Scientist: A lysine flanked by leucines marks this site on a Bacillota flagellin lysine-N-methylase.

The target sequence is MEELSLNNLTKDIPIMLETMEGVIEDQSMKDGLRNIPNNNQIQMRLVKELMDKKLIQGVSSERYLKVVKETLLGIGYVEGADIREVLKTYEKNYNEYVLPYIKEKEYILENYLVNEYFMEIMPFGKYKSIWDSYMFLCVIYSMVKLHMIGVSGHYKELNDDLTLKIIQSFSKAILHNERYIQGIIKLLKNNGYDSLAYMAILVKNN

Our starting nanobody is QVQLVESGGGLVQAGGSLRLSCAASGSIKGVIMMGWYRQAPGKQRELVAAIFVSKGTNYADSVKGRFTLSRDNAKNTVYLQMNSLKPEDTAVYYCNVEGYQSYWGQGTQVTVSS

The two are predicted to dock like this:
Amino acid sequence: MEELSLNNLTKDIPIMLETMEGVIEDQSMKDGLRNIPNNNQIQMRLVKELMDKKLIQGVSSERYLKVVKETLLGIGYVEGADIREVLKTYEKNYNEYVLPYIKEKEYILENYLVNEYFMEIMPFGKYKSIWDSYMFLCVIYSMVKLHMIGVSGHYKELNDDLTLKIIQSFSKAILHNERYIQGIIKLLKNNGYDSLAYMAILVKNN
Amino acid sequence: QVQLVESGGGLVQAGGSLRLSCAASGSIKGVIMMGWYRQAPGKQRELVAAIFVSKGTNYADSVKGRFTLSRDNAKNTVYLQMNSLKPEDTAVYYCNVEGYQSYWGQGTQVTVSS
């Protein structure tokens, strides 16, 4: 299941597929990837921190703010919450709502997500490297996944209408915000999160 | 039943300042966000400023740099400091607390004269 999700990510990003295959073929990178722990807690905390950075910068889209609210409520990330219980809800929502949806809609959803983000990310060729573009794709994928996990928990279902609303609001709020994108790349590099290990943690499915 | 009580509205000249306060009558559990909305005559209610439990503070573009949202957790009180007020800021300002339930104050009038 995890192998299939990783393969699907690389299949739908032609330029990034060649780069990803080159990195995967490197034996030192293969050894590093095998040693990365599957850590849903690190994944959830990293991705939520990235969402929090957008809130600090400011969100003008009421539709995206609604998605953020539903995400927090759906995983029980409320004031005073026990983070261990939030993580349990995160994992439960993924397994109950998101995983079945992805399995059923695999090609349609991945093609739609990749095409939308690839078209929006192409202007970021000015962000210096294919590696930076790959990092940002990992970030976008994991943030959309966080929203799917939270929103599905809030509504107790995941369907095409909810997925489309998440993607459209997220794309407008995030992909058209060059200042936020540059800030995230800088944050990742300055904190040492710009490694293959952290990218694997962000995108790994359970 | 928890109630939100706003205070601090009034009439002020352009360029002036006001500080709005919103106090909750008791503890609210399950909170994800608290802040202020406003509604001018004939317009839709719009978000002015919000604090999320992740400690991010979101401001409407029209008030950035002029308005400051703050919270006193010990008093269950949220404040909106409004500086460099413009006639366009004239509206009824509503306190809002969001969570598993939504709470709204009755509103306080802010009028900015030119």

Numbering runs sequentially along each chain. How do they meet?

Colleague: Every structure and outcome here is computed, with no experimental check. In CDR1, binder I32 rests against that lysine, target K69, and its neighbors L72, L73 and V78. In CDR2, F52 covers target L55, L65 and V68, while framework R71 forms a salt bridge with target E79.

Scientist: True or false: with T57->W and G99->M, predicted binding weakens.

Colleague: True, sharply. Both positions still only graze the target, while binder Y100 loses its packing on target L73 and V78. The added bulk may shift the pose.

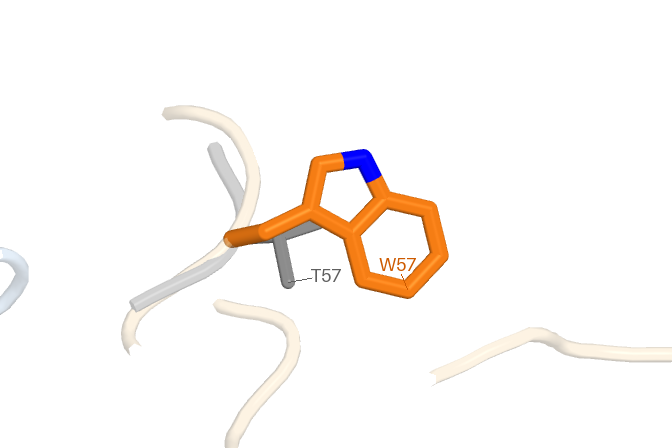
T57->W, with the old binder overlaid on the new pose and no target residue near enough to draw (old side chains gray, new orange and target blue throughout). Each close-up shows one of several predicted models, with close polar atoms joined by dashes; only those that persist from model to model count as bonds in the text.

Scientist: Is V31->Y, N58->V and E98->Y predicted to be better, worse or the same?

Colleague: Worse. Both tyrosines add contacts, but valine gives up asparagine's hydrogen bond to the target V59 backbone. The mutations' separate effects are unresolved.

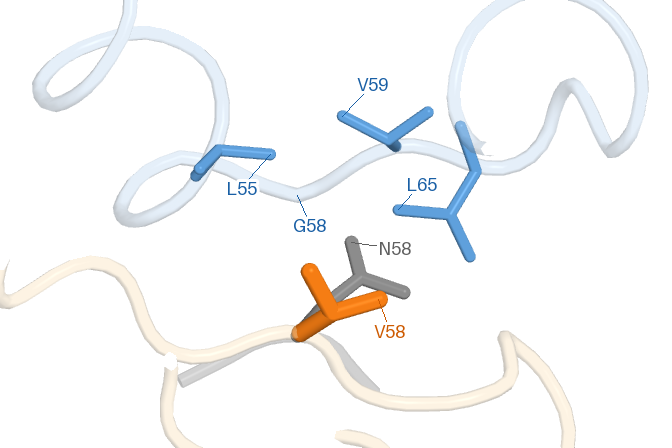
N58->V beside target L55, G58, V59 and L65.

Scientist: Can I order T57->I with Y100->L without worrying about binding?

Colleague: No, predicted binding drops. Position 57 remains peripheral. In CDR3, tyrosine lay against target L73 and V78, whereas the shorter leucine only brushes L73.

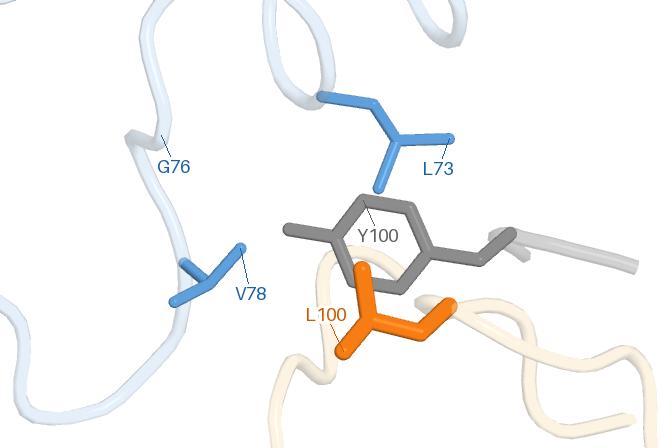
Y100->L beside target L73, G76 and V78.

Scientist: Would skipping V31->I, I32->V and N58->S mean missing a better binder?

Colleague: Yes, predicted binding improves, making this the incumbent. Binder I31 retains the backbone hydrogen bond to target E79, and V32 keeps isoleucine's hydrophobic contacts. The small hydroxyl-bearing S58 bonds to the backbone of target L55 as well as V59. Any of the three could contribute.

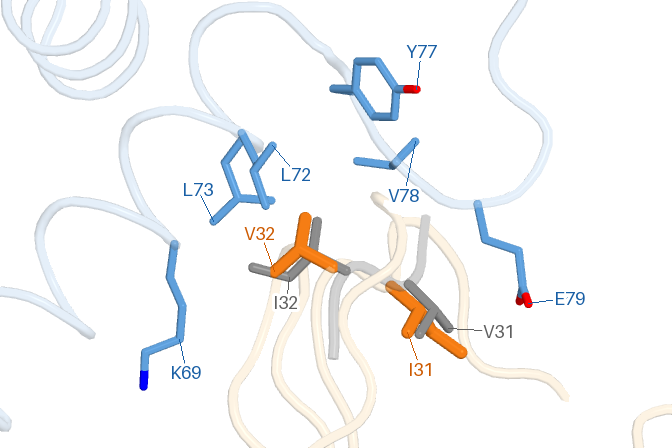
I32->V and V31->I beside target K69, L72, L73, V78 and E79.

Scientist: Up, down or flat: predicted binding after T57->R, S58->L and E98->W?

Colleague: Far down. Leucine trades serine's hydrogen bonds for packing, and arginine finds little to hold. Tryptophan spreads across target K69 and L73, removing an acid beside that lysine, and binder V32 loses contact with K69.

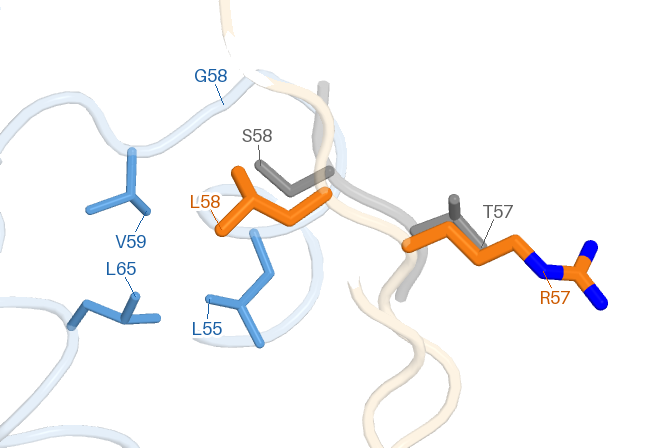
S58->L and T57->R beside target L55, G58, V59 and L65.

Scientist: True or false: I31->E with T57->L is predicted to trail the incumbent.

Colleague: True, by a lot. The backbone bond to target E79 survives, but placing another acid nearby may cause repulsion. L57 makes only glancing contact, and binder K64 loses its bond to the target Q57 backbone.

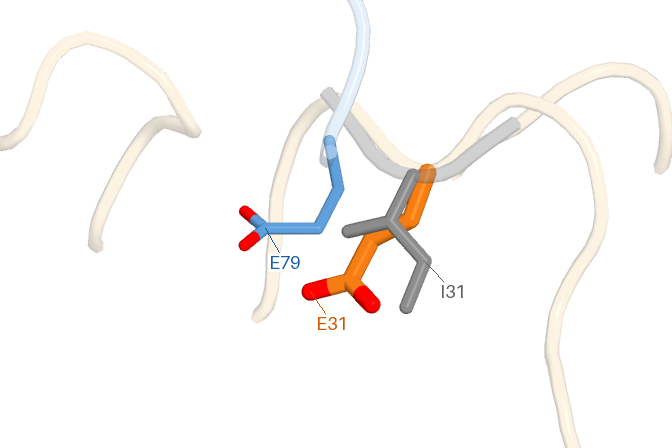
I31->E beside target E79.

Scientist: How does the prediction for I31->T, V32->P and Y100->G compare?

Colleague: Far worse, with no reliable pose to read contacts from. Proline may distort CDR1 at the hydrophobic patch, and glycine removes the ring that met target L73.

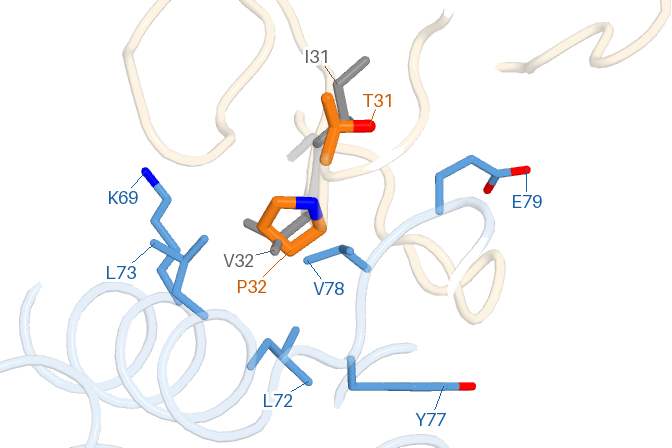
V32->P and I31->T with target K69, L72, L73, V78 and E79.

Scientist: Is S54->T with T57->I safe to order?

Colleague: Yes, binding is expected to improve, and this becomes the incumbent. Threonine keeps serine's hydrogen bond to target D52 and, with its extra methyl, now contacts target K48 and Y77. I57 stays at the margin, so T54 is the likelier contributor, though this round cannot separate them.

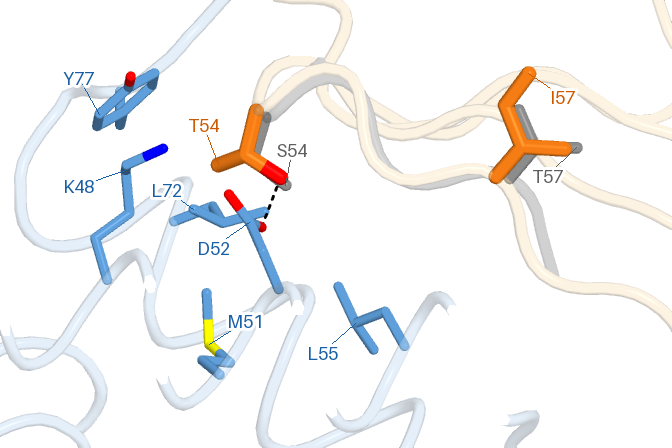
S54->T and T57->I beside target K48, D52, L55 and Y77.

Scientist: I'm tempted to drop G30->R, V32->R and G99->S. Would I miss anything?

Colleague: No, predicted binding collapses, and the pose is too uncertain to interpret. Plausibly, a long cation fits badly where valine sat among the target's leucines and K69.

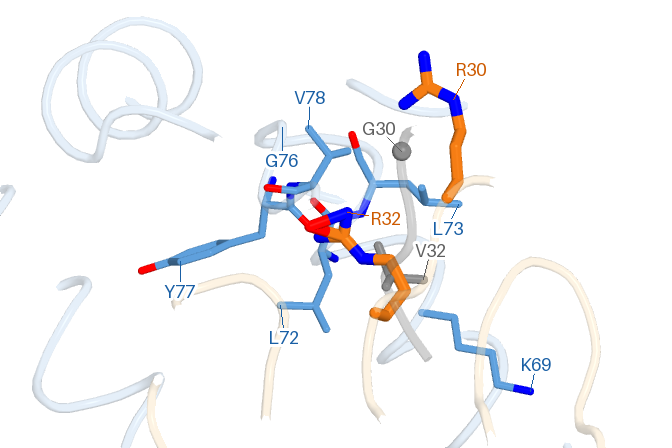
V32->R and G30->R with target K69, L72, L73 and V78.

Scientist: Which way does predicted binding go after F52->M, V53->G and T54->E?

Colleague: Steeply down. Methionine loses target L55, and positions 53 and 54 let go altogether. Glycine has no side chain to cover target Y77 and V78, and glutamate may be repelled by target D52.

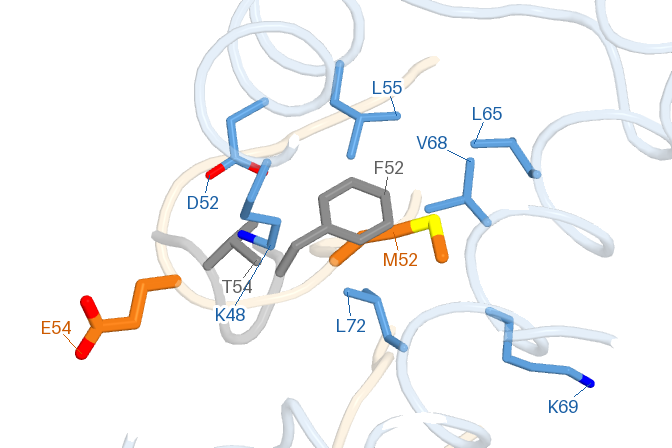
F52->M and T54->E with target K48, D52, L55, L65 and V68.

Scientist: True or false: F52->N with I57->L lowers predicted binding.

Colleague: True, greatly. The ring covered target L55, L65 and V68, but the small, polar asparagine just skims L55, probably leaving that patch exposed. L57 remains loosely engaged.

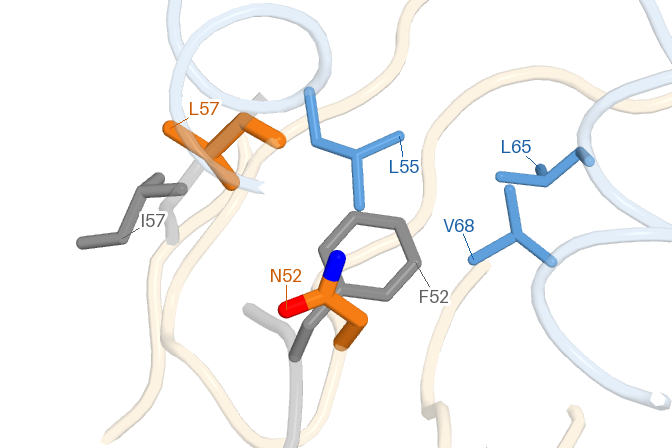
F52->N and I57->L with target L55, L65 and V68.

Scientist: Is V53->A with G56->A predicted to be better, worse or the same?

Colleague: Better, so both mutations join the incumbent. A53 sheds contacts with target L72 and E79 but holds Y77 and V78. Where glycine hardly reached the target, A56 nestles against its D52, L55 and I56. Moving a little bulk along CDR2 may improve the fit.

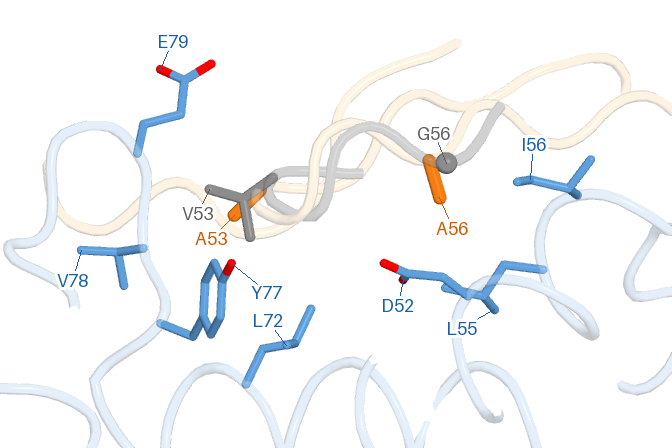
V53->A and G56->A beside target D52, L55, I56, Y77 and V78.

Scientist: Can I order I31->F, S58->R and E98->F without losing binding?

Colleague: No, it is expected to fall. F31 repeats isoleucine's contacts and F98 adds target L73, but R58 forfeits the bond to the target L55 backbone. Binder V32 also slips off target V78.

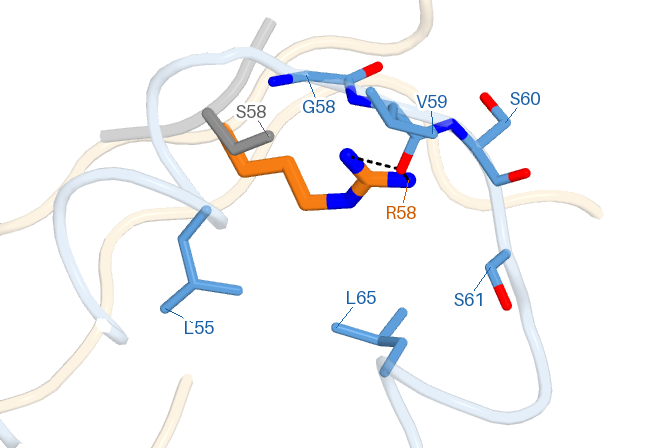
S58->R beside target L55, G58, V59 and L65.

Scientist: Would dropping I31->H, A56->Y and E98->Q cost me a better binder?

Colleague: No, predicted binding declines steeply. H31 retains target E79, and Q98 hydrogen-bonds to target K69, though without a charge. Tyrosine loses alanine's contact with target L55, perhaps being too large, and binder Y37 leaves target E62.

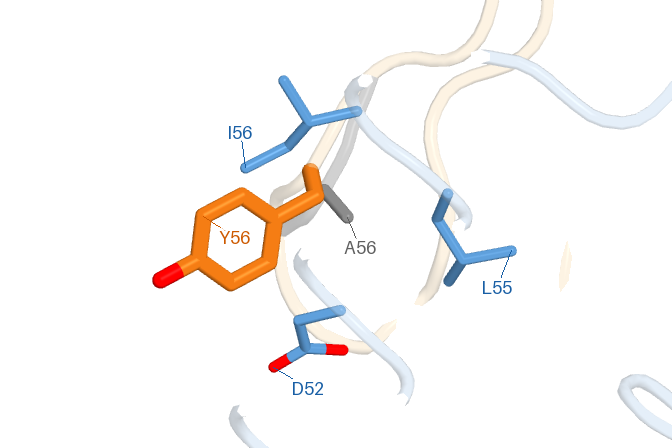
A56->Y beside target D52, L55 and I56.

Scientist: Up, down or flat after Y59->I and E98->D?

Colleague: Flat in the prediction, so the incumbent stays. Position 59 is marginal either way. Aspartate forms a salt bridge with target K69, perhaps offsetting binder Y37's lost contact with target E62.

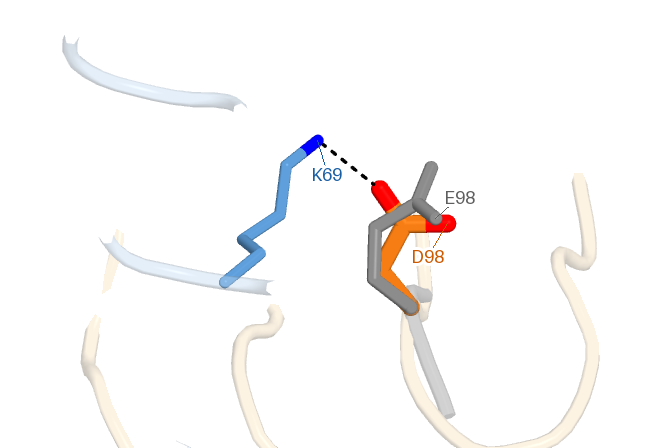
E98->D beside target K69.

Scientist: True or false: F52->Y with S58->L weakens predicted binding.

Colleague: False, it is about level, and neither is adopted. Tyrosine keeps target L55 and V68 but loses L65 and L72. Leucine picks up L65 while surrendering serine's hydrogen bonds, so those seem replaceable here.

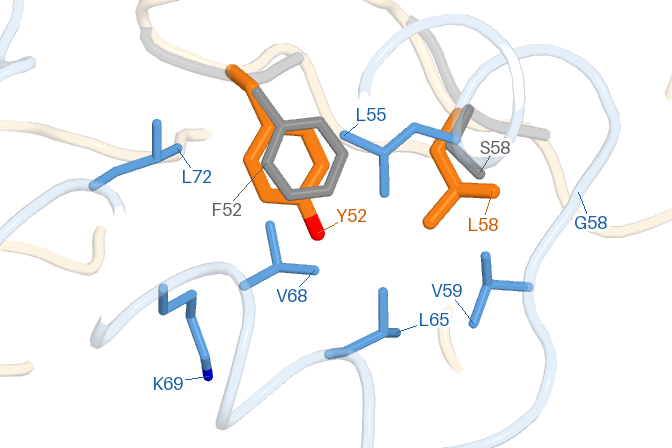
F52->Y and S58->L beside target L55, G58, L65 and V68.

Scientist: What is the prediction for G99->R with Y100->M?

Colleague: About the same, leaving the incumbent in place. R99 scarcely meets the target. Flexible methionine preserves tyrosine's contact with target L73 and reaches H154, suggesting that a ring is optional.

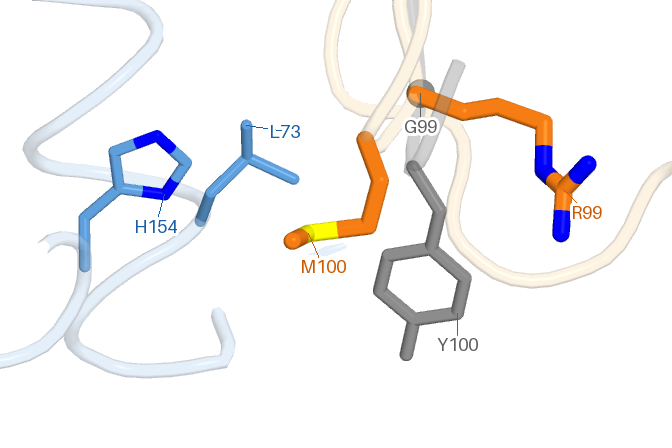
Y100->M and G99->R beside target L73 and H154.

Scientist: Can I safely order G30->Y, S58->N and G99->A?

Colleague: Yes, predicted binding holds steady, without displacing the incumbent. Y30 gains target V78, N58 keeps the target V59 bond, and A99 stays peripheral. However, binder M33 and F52 both lose target L65.

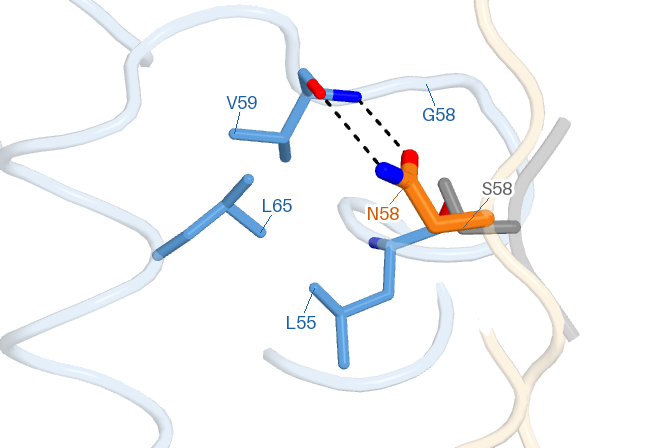
S58->N beside target L55, G58, V59 and L65.

Scientist: Which design comes out best?

Colleague: The one carrying V31->I, I32->V, V53->A, S54->T, G56->A, T57->I and N58->S. It has a confidently modelled interface and far better predicted binding than the start.

Its sequence is QVQLVESGGGLVQAGGSLRLSCAASGSIKGIVMMGWYRQAPGKQRELVAAIFATKAISYADSVKGRFTLSRDNAKNTVYLQMNSLKPEDTAVYYCNVEGYQSYWGQGTQVTVSS

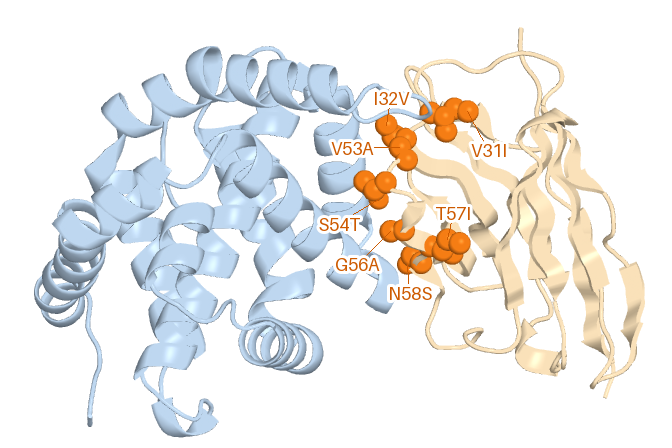
The final complex, with the target pale blue, the binder pale orange and side chains changed from the start as orange spheres.

Scientist: So what does this target want?

Colleague: The predictions favor hydrophobic cover with polar anchors. On the binder, that means valine or isoleucine at 32 against target L72, L73 and V78, an aromatic at 52 over target L55 and V68, and tyrosine or methionine at 100 on target L73. They favor alanines at 53 and 56, threonine at 54 for target D52, and an acid at 98 beside target K69. Serine at 58 suits the target's backbone, though alternatives are tolerated. Target E79 is held by binder R71 and the backbone of I31.

They disfavor designs with acids at 31 or 54, proline or arginine at 32, asparagine at 52, or aromatics at 56 or 98. Those mutations all came in combinations, so individual blame remains an inference.